The surface this nanobody covers is a mixed one: the edge of a strand, the faces of two helices and the tail at the chain's C-terminal end. Nonpolar patches lie between lysines and glutamates, so a binder here has both grease to cover and charge to answer. The target is an AMP-binding enzyme C-terminal domain-containing protein from Bacteroidota. Every structure and every outcome described here is a model's prediction; no assay has tested any of it.

Target sequence: MLDRISGLADSLIVNLEKKDGSDIMPLFVVIEDKAIFESISETIKQKLKEECSPRHVPDEIINVAEIPYTLSGKKMEVPVKKALMGLDVSKHMNRDASRNPHAMDVFVELAGKI
Starting nanobody sequence: EVQLVESGGGLVQPGGSLRLSCAASGFTFSSYAMAWFRQAPGKEREFVAESFSKDLERYGASVVGRFTMSRDDSKNTVYLQMNSLRAEDTAVYYCAATPRSSRTRDYDYWGQGTLVTVSS

Residues are numbered sequentially along each chain, not by an antibody scheme. In the starting design, CDR2 does much of the work. The binder's Phe52 and Leu56 cover nonpolar parts of the target's helix around Val106 and Leu110, Glu57 pairs with the target's Lys34, and Arg58 pairs with its Glu60. Tyr59 lies against the target's Phe37 and bonds backbone to backbone with Ile61. CDR3 reaches the tail, where Pro99 and Ser102 bond to Lys113, Arg100 pairs with Glu109, and Arg105 bonds with Gly112. Each variant below is compared with the parent sequence, the best design so far, and replaces it only if predicted to be better.

The first variant is Y59V/P99S, and it is a better predicted binder than the starting design. Val59 still touches Phe37 and keeps the backbone bond with Ile61, while Ser99 keeps its backbone bond to Lys113. Nearby, Asp55 and Thr98 gain hydrogen bonds to Asn63 and Lys113. A smaller nonpolar side chain apparently suffices beside Phe37, though the two substitutions are not separated. Both carry forward.

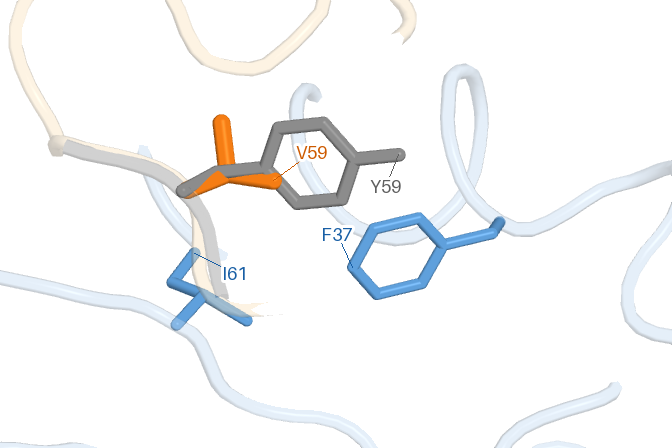
Close-up of Y59V, with the old side chain gray, the new one orange and the target's Phe37 and Ile61 blue. Each close-up shows one of several predicted models, with close polar atoms joined by dashes; some don't hold up in repeat predictions, and the text doesn't count them.

D55E/R100F/S102N comes next and is predicted to diminish binding severely. The model finds no settled placement for it, so only the lost contacts can be read. In the parent sequence, Asp55 bonds to Asn63 through its backbone, Arg100 pairs with Glu109, and Ser102 bonds to Lys113. Asn is bulkier than Ser and may crowd that last spot, but the contacts do not identify a culprit. The parent stays.

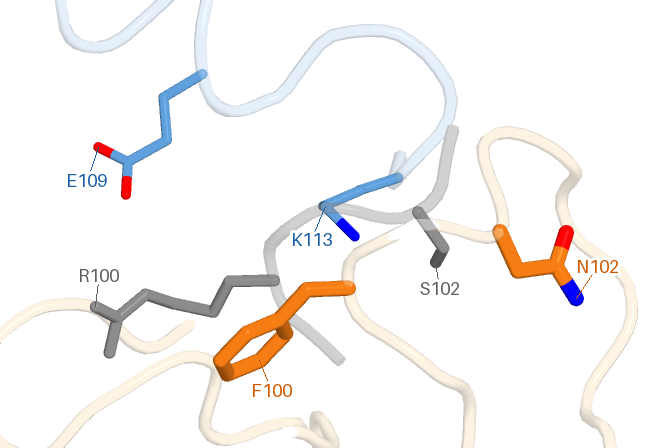
Close-up of S102N and R100F near the target's Glu109 and Lys113.

With F52Y/V59P/S99G/S102P, the modelled interaction gets much weaker, and again no reliable pose emerges. Phe52 had covered Glu109, Leu110 and Lys113; Val59 had paired its backbone with Ile61; Ser99 and Ser102 had held Lys113. Proline is a poor fit where a chain pairs through its backbone, which may explain part of the loss. None of the four is kept.

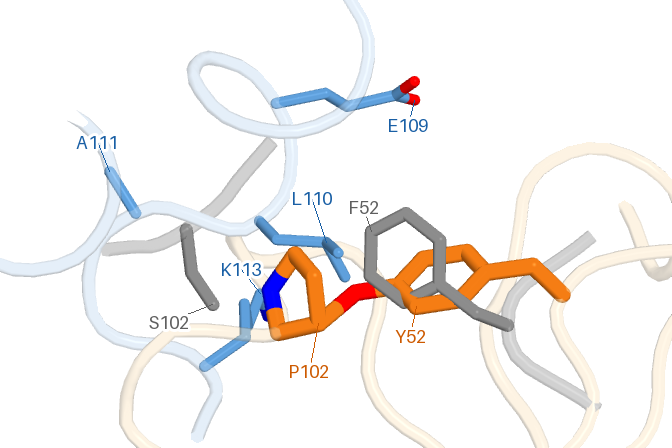
Close-up of F52Y and S102P, the variant laid onto the earlier design's pose, with the target's Glu109, Leu110, Ala111 and Lys113.

V59Y/S99P/T104F/R105W underperforms the parent sequence in silico by a wide margin. Its first two substitutions simply restore the starting residues, and the starting design trails this parent by less, so suspicion falls on T104F and R105W as a pair. Thr104 only grazes Gly112 and Lys113, whereas Arg105 bonds with Gly112 and lies along Lys113 and Ile114. Two bulky aromatics may be too much for this tight stretch. The parent is unchanged.

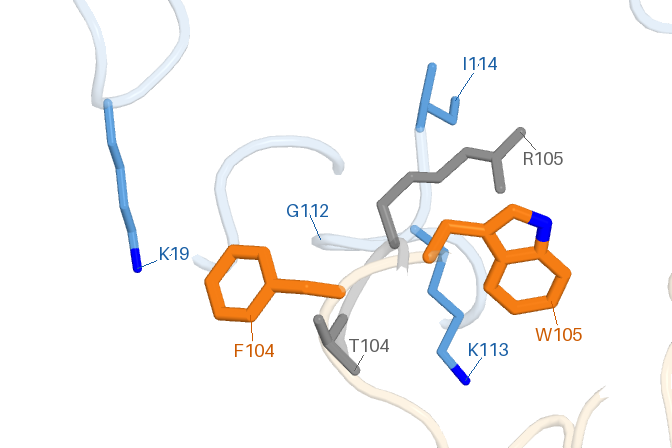
Close-up of R105W and T104F, with the target's Lys19, Gly112, Lys113 and Ile114.

E57W/V59Y/T98S/R103K outperforms the parent sequence in silico. Glu57 had contributed only backbone bonds to Asn63; Trp57 keeps them and also covers Lys34, Phe37 and Asn63. Tyr59 retains the bond with Ile61. Ser98 gives up Thr98's bond to Lys113, and Lys103 rests more lightly on the tail than Arg103 did. Elsewhere Arg105 gains a salt bridge with Glu60, while Lys54 loses its bond to Lys34. The broad aromatic face of Trp57 is a plausible source of the gain, but four changes arrive together. All four enter the new parent.

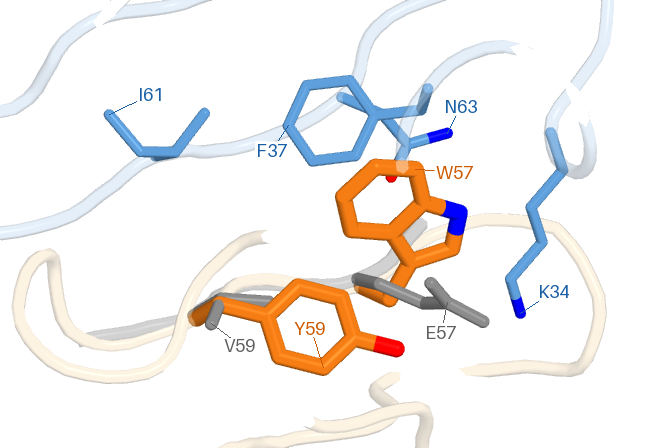
Close-up of E57W and V59Y, with the target's Lys34, Phe37, Ile61 and Asn63.

S53N/D55I/R100Y is superior by the score. Asn53, like Ser53, has no lasting contact with the target. Ile55 keeps the backbone bond to Asn63 that Asp55 made. Tyr100 gives up the salt bridge with Glu109 and a backbone bond to Lys113, and lies against Lys113 instead. Ser99 and Ser102 also lose their bonds to that lysine. With more contacts lost than gained, the list does not explain the improvement. The three substitutions are carried forward.

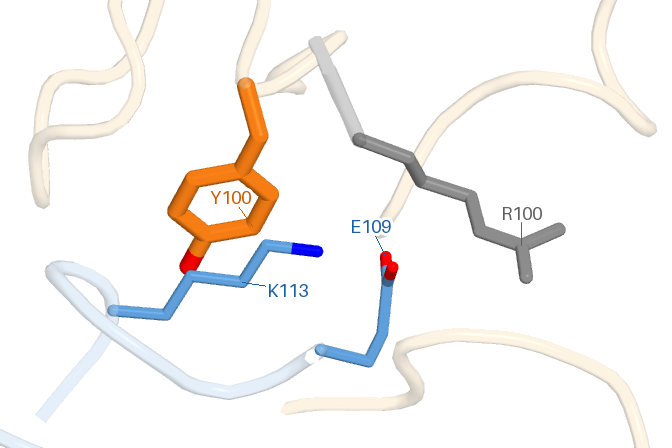
Close-up of R100Y, with the target's Glu109 and Lys113.

F52P/I55W/L56R/Y100R is a far poorer predicted binder, without a dependable pose. Phe52 had covered Leu110 and Lys113, Leu56 had covered Val106 and Leu110, and Tyr100 had rested on Lys113. Arg56 would put a charge against a nonpolar patch, one likely problem among four simultaneous changes. The parent sequence stands.

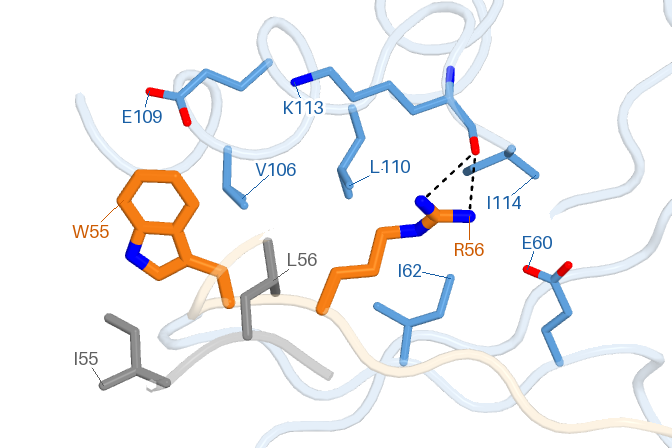
Close-up of L56R and I55W, with the target's Glu60, Ile62, Val106, Glu109, Leu110, Lys113 and Ile114.

S99P/D106E is predicted to bind far more weakly than the parent. Neither position has a steady contact with the target before or after the change, yet the surroundings shift: Ile55 and Trp57 each lose a backbone bond to Asn63, and Tyr100 comes away from Lys113. Proline stiffens a chain and may reshape CDR3, although the starting design tolerated Pro99 among different neighbors. Neither change is kept.

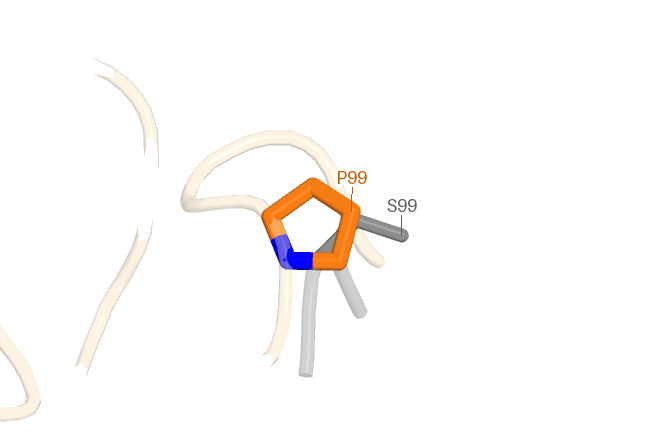
Close-up of S99P, where no target residue is close enough to be drawn.

For R58L/K103R/R105Y, a large drop in binding is predicted, and the model cannot place the variant with confidence. In the parent sequence, Arg58 and Arg105 both form salt bridges with the target's Glu60. Arg58 also covers Ile62 and reaches the backbone of Lys113 with its side chain. Leu and Tyr carry no positive charge, so Glu60 probably loses both partners at once. The parent remains in place.

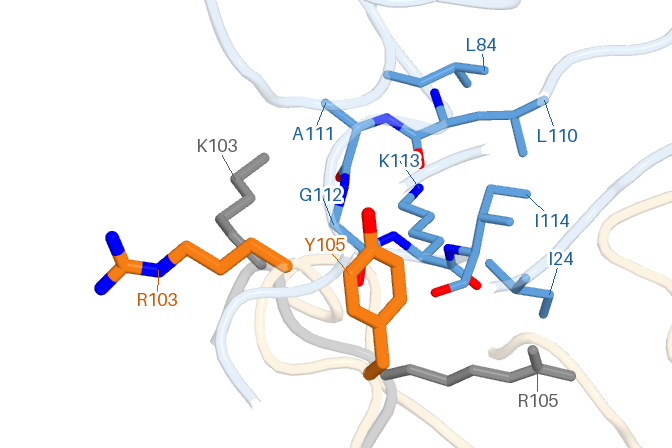
Close-up of R105Y and K103R, the variant laid onto the earlier design's pose, with the target's Ile24, Leu84, Leu110, Ala111, Gly112, Lys113 and Ile114.

F52Y/I55D/Y100W/K103R is inferior by the score, plainly though not drastically. Trp100 covers Leu110 as well as Lys113 and adds a backbone bond to the lysine, and Asp55 keeps its bond to Asn63 while touching Ala65. Against that, Tyr52 loses the hold Phe52 had on Leu110 and Lys113, and Trp57 loses one of its bonds to Asn63. The added hydroxyl of Tyr52 may sit less easily on this greasy spot. The parent does not change.

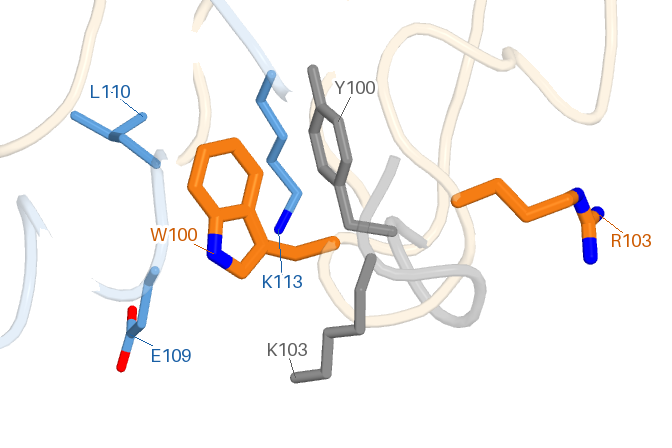
Close-up of Y100W and K103R, the old binder laid onto the new pose, with the target's Glu109, Leu110 and Lys113.

L56A/R58F/Y59K/Y100L makes the modelled interaction much weaker, and no trustworthy pose results. At stake are Leu56's cover over Val106 and Leu110, Arg58's salt bridge with Glu60, Tyr59's contact with Phe37, and Tyr100's with Lys113. Phe58 could still offer bulk to Ile62 but has no charge for Glu60, a likely contributor. Nothing is carried forward.

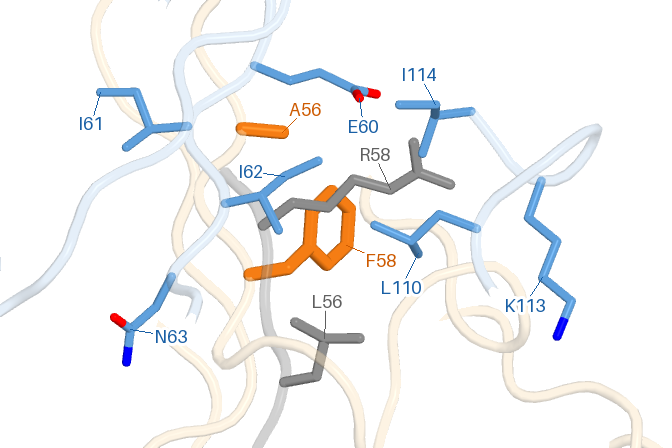
Close-up of R58F and L56A, with the target's Glu60, Ile61, Ile62, Asn63, Leu110, Lys113 and Ile114.

R58Y/T104L, a narrower change, is also a far poorer predicted binder with no settled pose. Thr104 merely brushes Gly112, while Arg58 holds Glu60, Ile62 and the backbone of Lys113. Tyr58 is large and can form hydrogen bonds, but it cannot replace a salt bridge. That makes position 58 the likelier cause, without clearing T104L. The parent sequence holds.

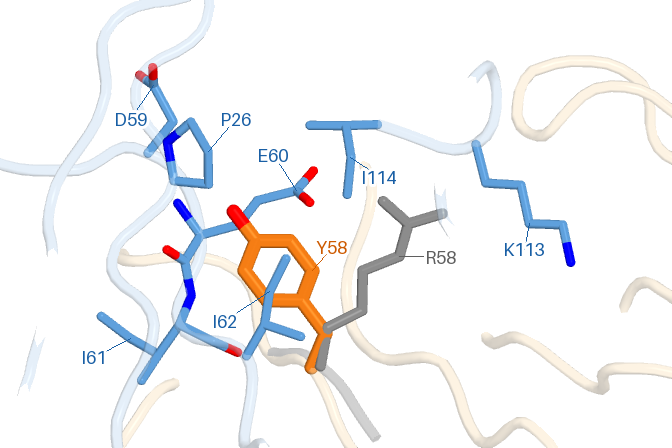
Close-up of R58Y, the variant laid onto the earlier design's pose, with the target's Pro26, Asp59, Glu60, Ile61, Ile62, Lys113 and Ile114.

I55L/L56Y/R58W/R105N is predicted to diminish binding greatly, again without a firm pose. Ile55's contact is a backbone bond to Asn63, and Leu56 covers Val106 and Leu110. The other two substitutions remove both arginines that pair with Glu60, and neither Trp nor Asn can supply the missing positive charge. This is a reasonable inference, not an isolated effect. The parent is retained.

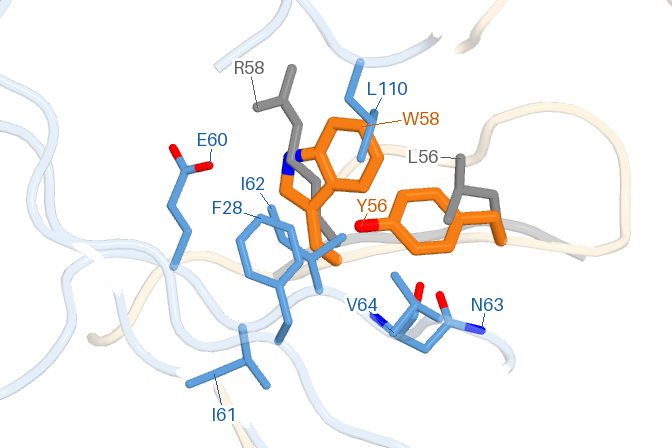
Close-up of R58W and L56Y, the variant laid onto the earlier design's pose, with the target's Phe28, Glu60, Ile61, Ile62, Asn63, Val64 and Leu110.

F52Y/L56V/Y59E falls far below the parent sequence in predicted binding, and its placement is unreliable. Phe52 and Leu56 share the nonpolar helix surface at Leu110, while Tyr59 lies against Phe37. Glu59 would set a negative charge beside that aromatic ring, a probable penalty, but the two milder changes cannot be excluded. All three are dropped.

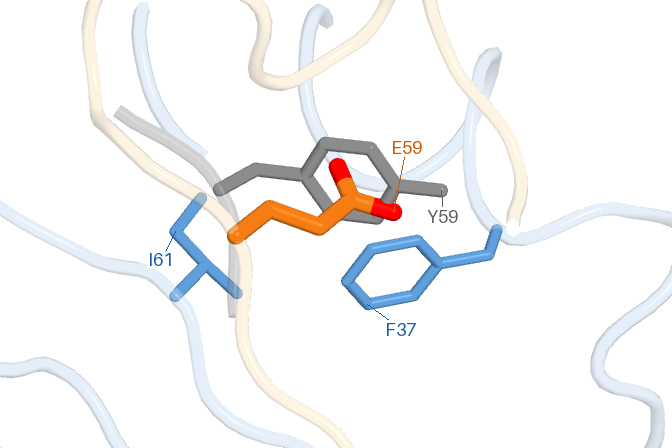
Close-up of Y59E, with the target's Phe37 and Ile61.

L56I/R58I/Y100M weakens the modelled interaction severely, with no confident arrangement to inspect. Ile56 and Met100 remain nonpolar or nearly so, whereas Ile58 cannot form Arg58's salt bridge with Glu60. That loss of charge is the plainest candidate, though the changes are not tested apart. The parent keeps its place.

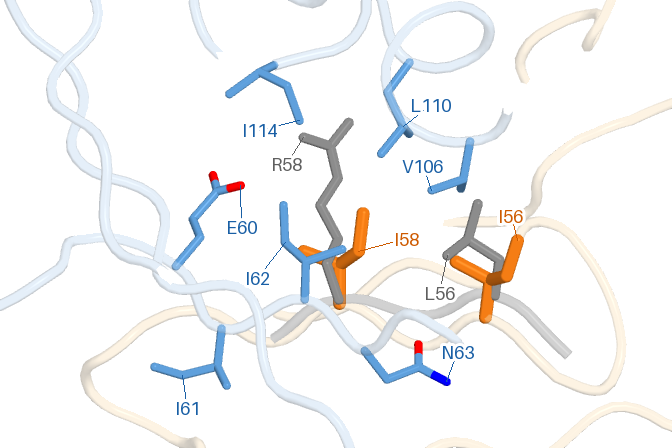
Close-up of R58I and L56I, the variant laid onto the earlier design's pose, with the target's Glu60, Ile61, Ile62, Asn63, Val106, Leu110 and Ile114.

F52S/L56T/W57F/Y100L is a poorer predicted binder by a plain margin. Phe57 reaches Val29, Ile31, Phe37 and Asn63 but leaves Lys34, and Thr56 swaps its nonpolar cover for a hydrogen bond to Asn63. Leu100 bonds to Lys113 through its backbone, and Lys54 gains a salt bridge with Glu109. Ser52, however, loses Leu110 and Lys113, perhaps because it is too small and polar to cover them. The parent survives.

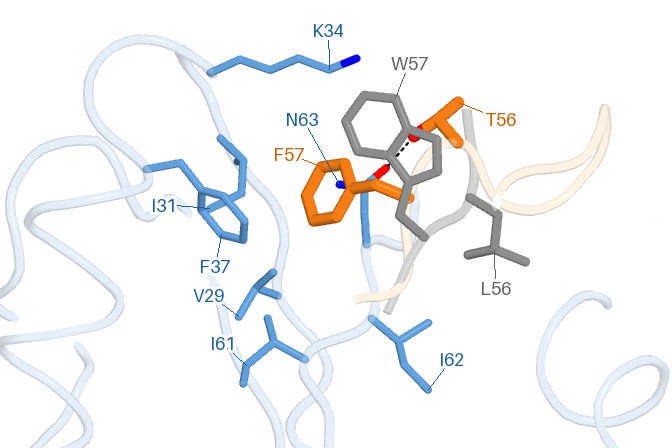
Close-up of W57F and L56T, with the target's Val29, Ile31, Lys34, Phe37, Ile61, Ile62 and Asn63.

The best design overall is therefore the one that S53N/D55I/R100Y produced, and it is predicted to be far better than the starting nanobody.

Best design sequence: EVQLVESGGGLVQPGGSLRLSCAASGFTFSSYAMAWFRQAPGKEREFVAESFNKILWRYGASVVGRFTMSRDDSKNTVYLQMNSLRAEDTAVYYCAASSYSSKTRDYDYWGQGTLVTVSS

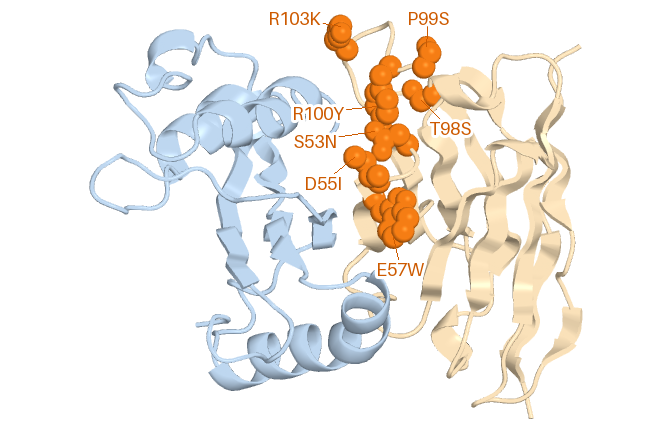
The whole final complex, with the target pale blue, the binder pale orange and the side chains that differ from the start shown as orange spheres.

What the predictions favor is a CDR2 that joins nonpolar cover to well-placed positive charge. Arg58 is the clearest case: Leu, Phe, Tyr, Trp and Ile there all accompany large losses, which fits a need for charge opposite Glu60. Arg105 looks similar, with Trp, Tyr and Asn all in failing variants. Positions 52 and 56 favor Phe and Leu over the helix; every replacement tried, even a conservative one, belongs to a weaker variant. At 57, Trp appears in a gain over Glu and Phe in a loss, favoring a broad aromatic near Lys34. Position 59 accepts Tyr or Val beside Phe37, while Pro, Lys and Glu occur only in failures.

Ile55 and Tyr100 arrive together in an improvement, so their separate worth is unknown, and earlier parents manage with Asp and Arg. In CDR3, the predictions advise against bulk at Thr104, changes at Ser102, and a return to proline at 99. Since no substitution is tested alone, these remain leanings, firmest where different combinations agree.